The surface covered by this binder ran along an exposed strand of its target, over a neighbouring hydrophobic patch, and across a stretch of sheet that mixed oily and acidic side chains. The target was the [ribosomal protein bS18]-alanine N-acetyltransferase from Porticoccaceae, or possibly one domain of it. The 91-residue minibinder met it mainly through a short N-terminal strand, the flanking loops and its fourth helix.

Target sequence: MTDTDLVTVTEIEQQVTPHPWNQKQFQQSLESSHHCWTLESDGEVIGYYLYSLVVGEAEILNIAVAPNHQGKGFGKQLLEHCLQQASQSAQMIFLEVRASNFPAIQLYLHSDFNQIGERRDYYRTAHGSEDALVMAKELGNAAEDYGWNQ

Starting binder: ERLRFREREYDSELYEASQKLMKEFADEFKGEFANIPNMSDDEVKNLRDKFKEFMEKNKANEGNQEFLREMSRIFQQLIALRRYLKRKRQQ

Computed backbone of the complex, before any changes:
């Protein structure tokens, strides 16, 4: 993901969530230590993910597939690529997901995430608020070779 | 159809500043965060106090705010994981 992607990524974001990041939030991630990736098909951005990495612990901050490319396995490919990248430096990866986002929750469960908690009234909705599920996955053996000073 | 994953290009000055702060944090907390799931209640309490002091020390620098928020978020998630694992062991 680069500065030239921000308009496209923001347009996708507005179509895939009721509480989209704005372009400034994506810009702030690009100006930080966040890991920001796009998935392209024939030069077109069709998905993206962002994660933070702090002291061997990762958090998925955002992950999305463009609406016209959903239901084709790209969400799984994005997640698998994200997990592979994070496993080089992290022991655990966390995420927060809307309780109503059943397709995403199923994807995470099939990728061996576990629900470890929830945050009450975490997301705003048109009619009030919605709980977030907190999910976590252990990233396994690669993290044992990479300490905090790597 | 060709699929390509593409990573960001970093601003070298922002990247270096982020790496220095992360290294300072890592030197002080040396995988204590990674061990949170296995800590006793007293060990967690001591780590929380140490973490609060680190936060206060670095709070005044505006450049630190995003990193401090990220560290707080990870700390809370590791505490949630510890609680989950303790409950699971009691089943």
């Amino acid at each position: 993901m680069t500065d030239t992607d921000l308009v496209t990524v923001t347009e996708i974001e507005q179509q895939v969530t009721p509480h989209p990041w704005n372009q400034k939030q994506f810009q702030q991630s690009l100006e930080s230590s966040h890991h920001c990736w796009t998935l392209e098909s024939d030069g077109e951005v069709i998905g993206y993910y962002l994660y933070s990495l702090v002291v061997g612990e990762a958090e998925i901050l955002n992950i999305a597939v463009a609406p016209n490319h959903q239901g084709k396995g790209f969400g799984k490919q994005l997640l698998e690529h994200c997990l592979q990248q994070a496993s080089q430096s992290a022991q655990m990866i966390f995420l927060e997901v809307r309780a109503s986002n059943f397709p995403a929750i199923q994807l995470y469960l099939h990728s061996d995430f576990n629900q470890i908690g929830e945050r009450r009234d975490y997301y705003r909705t048109a009619h009030g608020s919605e709980d977030a599920l907190v999910m976590a996955k252990e990233l396994g053996n690669a993290a044992e070779d990479y300490g905090w000073n790597q | 159809e060709r699929l390509r994953f593409r990573e960001r290009e970093y601003d070298s000055e922002l990247y270096e500043a982020s790496q220095k702060l992360m290294k300072e944090f890592a030197d002080e907390f040396k995988g204590e965060f990674a061990n949170i799931p296995n800590m006793s209640d007293d060990e967690v309490k001591n780590l929380r106090d140490k973490f609060k002091e680190f936060m206060e020390k670095n709070k005044a620098n505006e450049g630190n705010q995003e990193f401090l928020r990220e560290m707080s978020r990870i700390f809370q998630q590791l505490i949630a994981l510890r609680r989950y694992l303790k409950r699971k062991r009691q089943q």

All structures and outcomes here were predicted by a structural model, so they are plausible but have not been checked by experiment. Each trial edited the working design, meaning the best binder so far, and was compared with it.

## Trial 1: The N-terminus

With E1H+R2L+L3H+E7L, computed binding went down sharply. The binder's first three residues had held target Ser41, Asp42 and Phe74, while its Glu7 lay against target Trp37. The variant could not be placed reliably, leaving the responsible edit unknown.

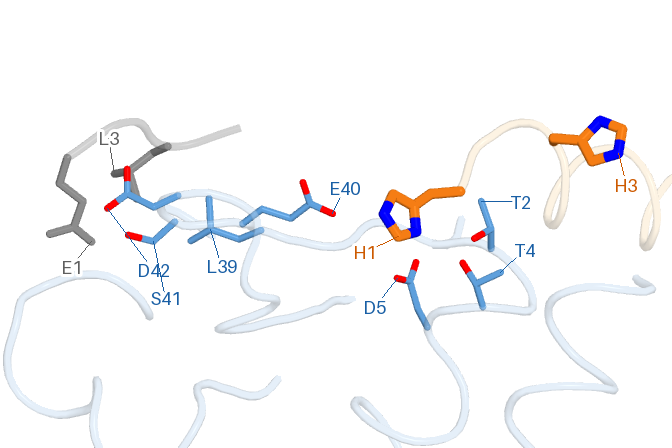
L3H and E1H overlaid on the earlier pose near target Glu40, Ser41 and Asp42, with old side chains gray, new ones orange and target residues blue. The close-ups each come from a single predicted structure, whose polar contacts are dashed; the text counts only contacts that most of the models share.

## Trial 2: Two polar helix residues

E70I+Q77W sent computed binding far down. Binder Glu70 and Gln77 had hydrogen-bonded to target His34 and Glu59, respectively. Isoleucine's side chain cannot form such bonds and tryptophan needs much more room, but without a dependable pose both explanations remained guesses.

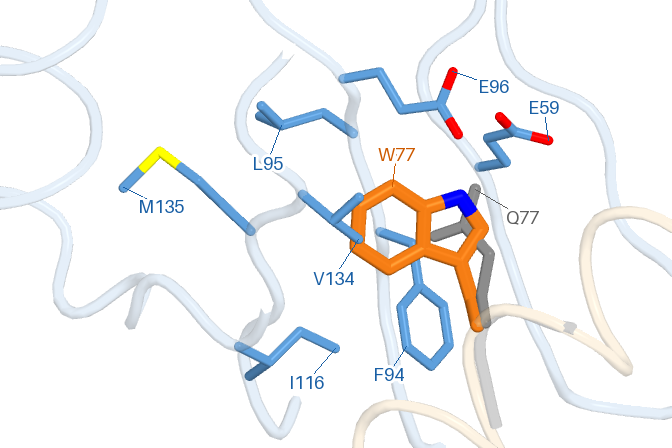
Q77W overlaid on the earlier pose beside target Glu59, Phe94 and Glu96.

## Trial 3: Opposite ends

Computed binding held about level after R8Q+Y84F. In the binder's loop, Gln8 kept arginine's contacts with target Leu30 and Cys36 but dropped those with Met1 and Ser32. On the fourth helix, Phe84 retained target Ile116 and added Trp148. Gains may have offset losses, and neither edit was kept.

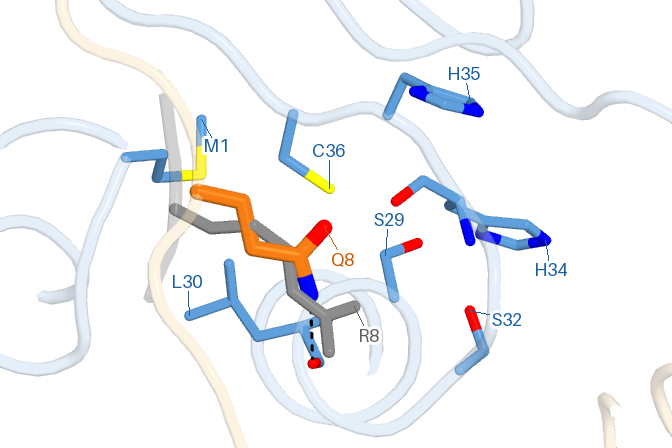
R8Q beside target Leu30, Ser32 and Cys36.

## Trial 4: The strand's Arg6

R6Q+G31V+F33Y brought computed binding down steeply, and no clear pose emerged. Only binder Arg6 had made steady contact, pairing its backbone with target Met1 and Thr38 and forming salt bridges to Asp5 and Glu40. Losing its charge plausibly hurt, though the other edits could have disturbed the fold.

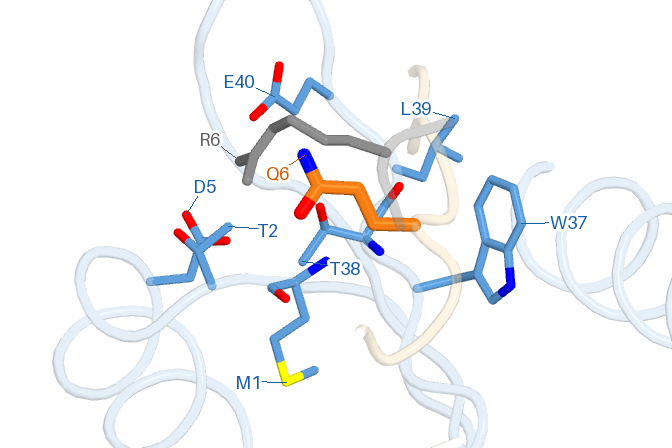
R6Q overlaid on the earlier pose near target Asp5, Thr38 and Glu40.

## Trial 5: Moving phenylalanines

Under F5M+F29K+E32D+L78F, computed binding went down. The binder strand's Phe5 had nestled among target Trp37, Leu39, Tyr49, Leu78 and His81, while the binder's own Leu78 met target Glu57 and Phe94. Flexible methionine may have filled the patch less well than a ring, but the variant's placement was uncertain.

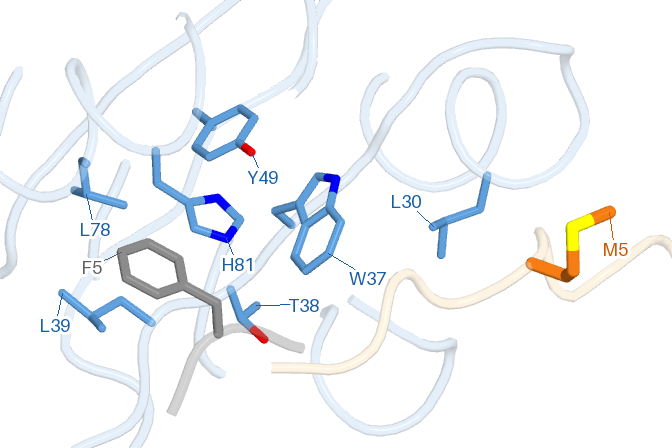
F5M overlaid on the earlier pose among target Trp37, Leu39 and His81.

## Trial 6: The start of the strand

L3F+R4K drove computed binding up by a large margin. Binder Phe3 kept leucine's contacts with target Ser41 and Phe74 and also reached Ile46. Lys4, like the arginine before it, paired through its backbone with target Glu40. Fuller coverage of the hydrophobic patch seemed the likelier cause, although the edits were never separated. Both entered the working design.

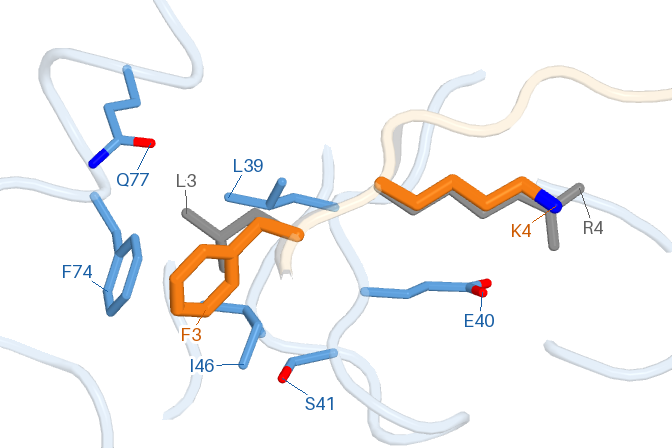
L3F and R4K beside target Glu40, Ile46 and Phe74.

## Trial 7: Positions 30 and 81

Computed binding went down with K30Y+L81M. In a binder loop, Tyr30 rested on target Val55 as lysine had. On the fourth helix, Met81 kept target Met92, Phe94 and Ile116 but lost Trp148, and elsewhere binder Leu14 left target Glu31. These small differences did not clearly explain the decline.

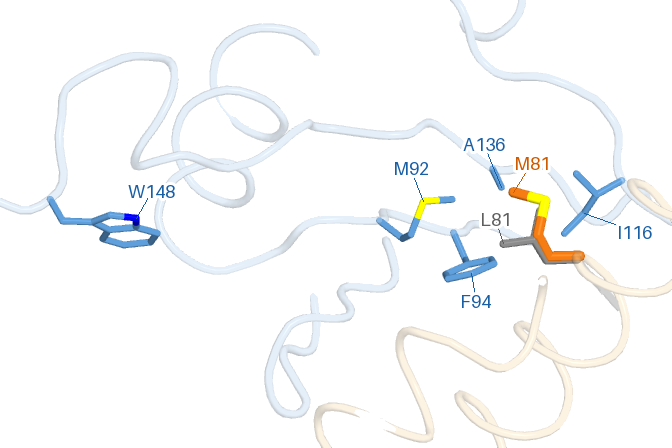
L81M near target Met92, Phe94, Ile116 and Trp148.

## Trial 8: Shorter side chains

After E7D+I74A, computed binding went a long way down. Binder Glu7 had touched target His35 and Trp37, and binder Ile74 had covered target Val54 and Glu57. Shortening both may have left gaps, though the model offered no trustworthy arrangement to inspect.

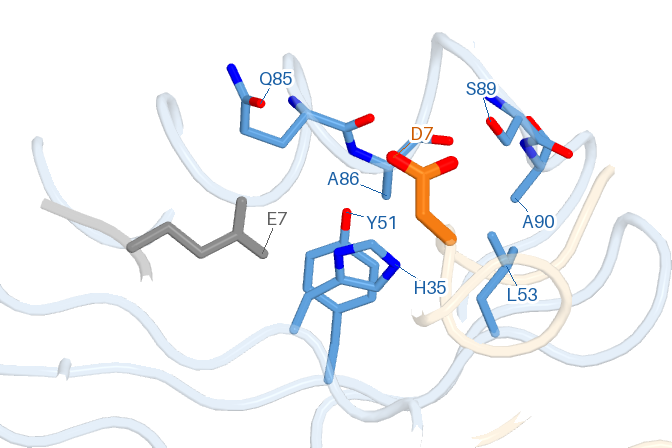
E7D overlaid on the earlier pose near target His35, Tyr51 and Leu53.

## Trial 9: Strand and fourth helix

R6T+Q77V+L85F+K88W pushed computed binding down heavily, leaving the pose unresolved. Threonine removed the charge that binder Arg6 had offered target Asp5 and Glu40. Binder Gln77 and Leu85 had touched target Phe94 and Trp148, respectively, so several losses were possible.

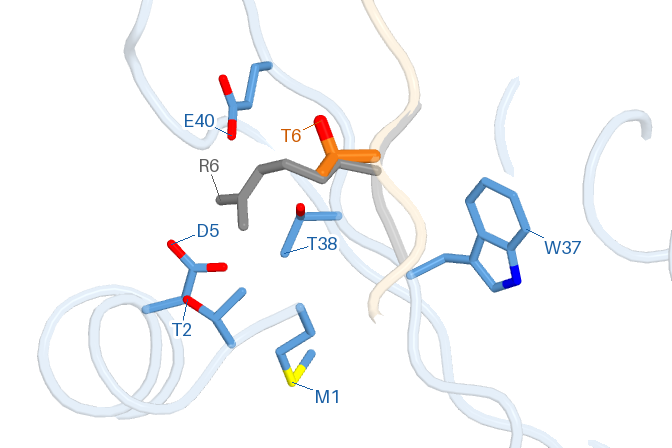
R6T beside target Asp5, Thr38 and Glu40.

## Trial 10: Three basic residues and an isoleucine

For R6K+R8G+K30P+I74Q, computed binding went down, and the binder shifted. Its Lys6 preserved both salt bridges, but Gly8 lost arginine's hold on target Leu30, Ser32 and His34. Binder Pro30 gave up target Val55, and binder Gln74 kept target Val54 while losing Glu57. The cost may have been spread across these sites.

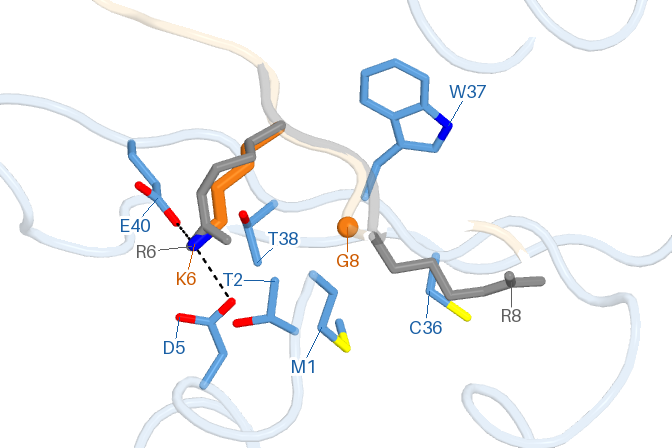
R6K and R8G near target Met1, Asp5 and Glu40.

## Trial 11: Rings on the fourth helix

Computed binding went up with E7S+E70D+I74H+Q77F. Binder Ser7 stayed on target Trp37, and binder Asp70 kept the hydrogen bond to target His34. At position 74, histidine preserved isoleucine's contacts, added target Ala58 and hydrogen-bonded to Ser52. At 77, phenylalanine spread beyond target Phe94 to Glu59, Leu95, Glu96 and Val134. The rings probably covered this partly polar sheet more fully, though neither was tested alone. All four edits were carried forward.

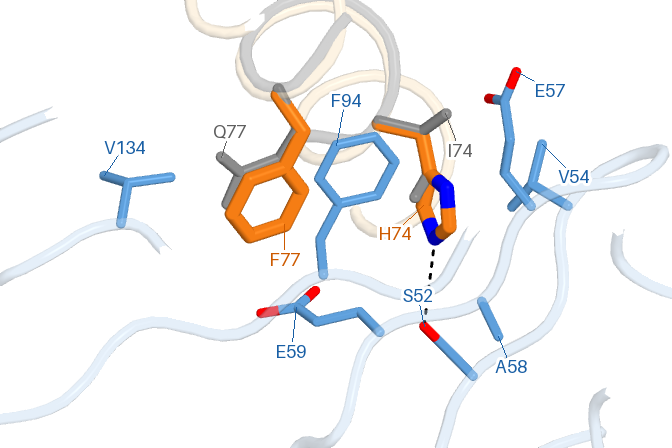
Q77F and I74H against target Ser52, Val54, Glu59 and Phe94.

## Trial 12: In and beyond the strand

F5V+S7N+L14F took computed binding sharply down, with no convincing pose. Valine was probably too small to replace binder Phe5 among target Trp37, Leu39 and His81. However, binder Ser7 and Leu14, previously against target Trp37 and Ser32, had changed too.

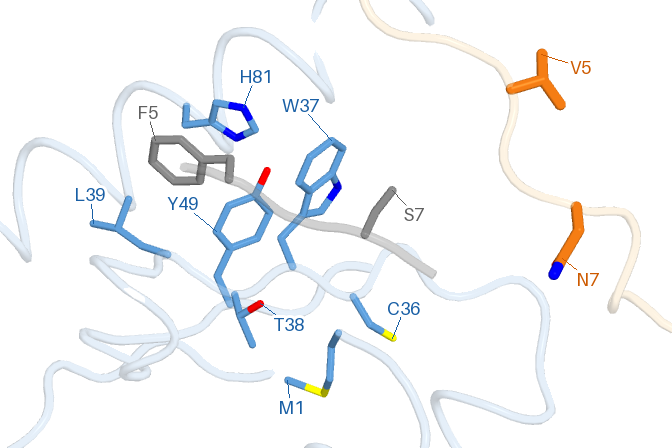
F5V and S7N overlaid on the earlier pose near target Trp37, Leu39 and Tyr49.

## Trial 13: First and fourth helices

With S18E+F67L+L81Y, computed binding went up. Where serine had only grazed target Ser33, the binder's longer Glu18 hydrogen-bonded to it and leaned on target Ser32. Binder Tyr81 kept target Phe94 and Ile116, traded Trp148 for Met92 and hydrogen-bonded to Glu138. Position 67 remained marginal. The new polar contacts plausibly helped, and all three edits joined the working design.

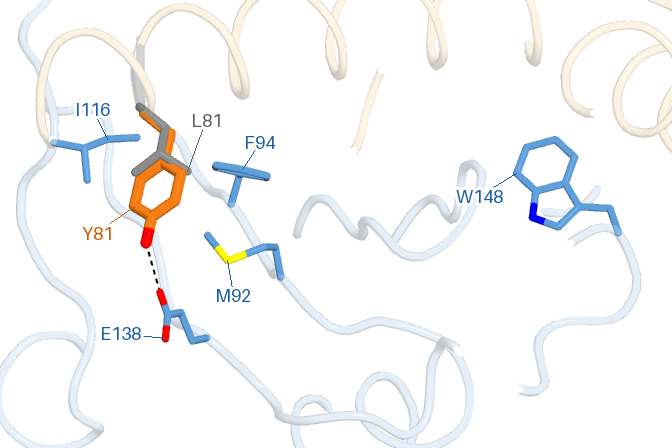
L81Y among target Met92, Phe94, Ile116 and Glu138.

## Trial 14: Arginines and aromatics

Computed binding went far down after F3W+R6Q+R73H+Y81V, and the binder's position became unclear. Its Arg6 had formed a salt bridge with target Glu40, and its Arg73 with target Glu59 and Glu96. Valine could not reproduce tyrosine's bond to target Glu138, and tryptophan may have crowded target Phe74. Any of these could have contributed.

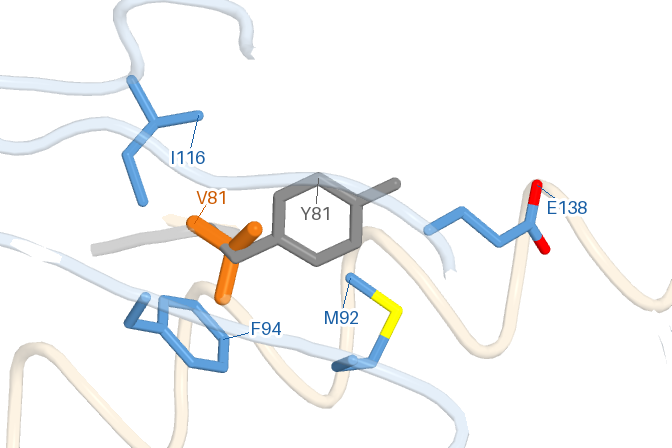
Y81V beside target Phe94, Ile116 and Glu138.

## Trial 15: Aliphatic replacements

D27L+F77I+Y84I sent computed binding steeply down. Binder Ile77 held only target Phe94, losing Glu59, Glu96 and Val134, while binder residue 84 moved from target Ile116 to Gly117. Position 27 made no lasting contact. The binder's Arg73 and His74 also lost contacts, suggesting a less well seated helix.

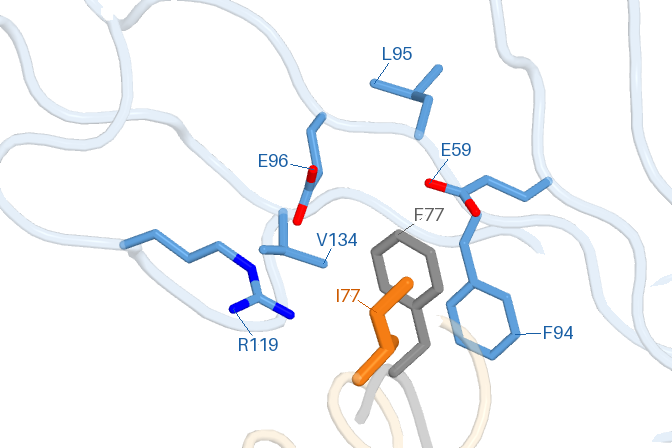
F77I near target Glu59, Phe94 and Val134.

## Trial 16: Histidine at 77

K23N+D27E+F77H left computed binding essentially unchanged. Binder His77 still lay against target Glu59 and Phe94, and a hydrogen bond to Glu96 perhaps compensated for reduced packing. Binder positions 23 and 27 stayed off the interface. The edits were not retained.

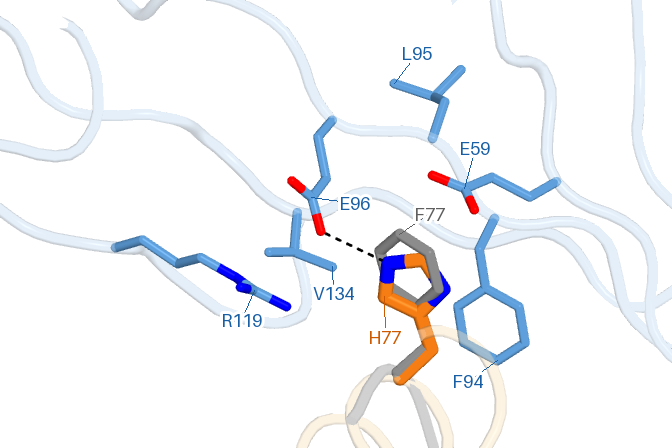
F77H beside target Glu59, Phe94 and Glu96.

## Trial 17: Rearranged charges

R8Q+E18R+F25L+F77E brought computed binding down substantially. Binder Glu77 sat near target Glu59 and Glu96, probably repelling them. Meanwhile, binder Gln8 and Arg18 lost the earlier bonds around target Ser32 and Ser33, and binder Leu25 merely brushed target Val55, so charge repulsion was only one candidate.

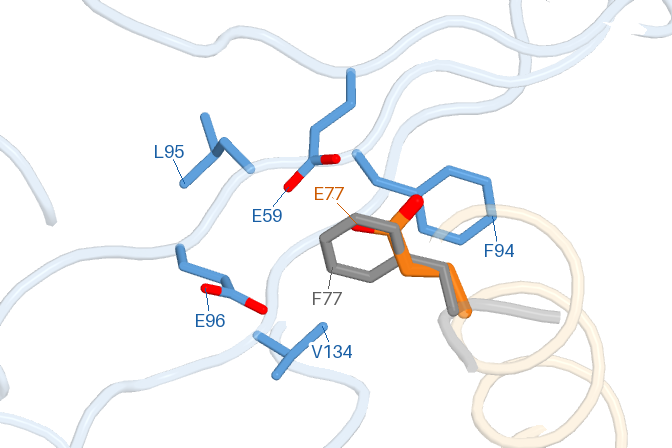
F77E near target Glu59, Phe94 and Glu96.

## Trial 18: Asparagine at 77

Computed binding hardly moved with R2D+F77N, which was not adopted. Binder Asp2 lost a backbone hydrogen bond to target Ser41, and binder Asn77 touched only target Phe94. The contacts did not explain this tolerance, which cautioned against blaming trial 15 solely on lost packing at 77.

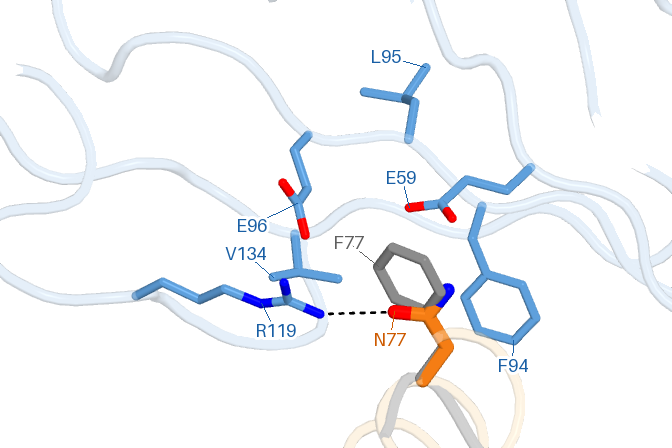
F77N beside target Glu59, Phe94 and Val134.

## What this target wants

The best design carried L3F+R4K+E7S+S18E+F67L+E70D+I74H+Q77F+L81Y, from trials 6, 11 and 13. Its computed binding was far above that of the start.

Final binder: ERFKFRSREYDSELYEAEQKLMKEFADEFKGEFANIPNMSDDEVKNLRDKFKEFMEKNKANEGNQELLRDMSRHFQFLIAYRRYLKRKRQQ

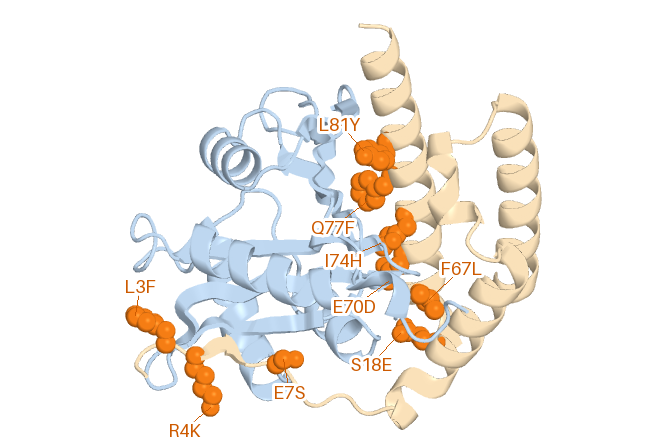
The final complex, with the target pale blue, the binder pale orange and side chains that differ from the start as orange spheres.

The predictions favored a binder strand paired with target Thr38 and Glu40, with phenylalanines at binder positions 3 and 5 covering the hydrophobic patch and a positive charge at 6. On the helices, they favored side chains that both packed and hydrogen-bonded: Glu18 against target Ser33, His74 against target Ser52, and Tyr81 against target Glu138. The best design also kept an acid at 70 by target His34 and an arginine at 73 facing target Glu59 and Glu96. Binder position 77 accepted phenylalanine, histidine or asparagine.

Because edits always came in groups, the warnings are inferences. The predictions argued against removing the ring at binder position 5, neutralizing 6, cutting 74 or 81 down to small side chains, and placing an acid or a beta-branched residue at 77.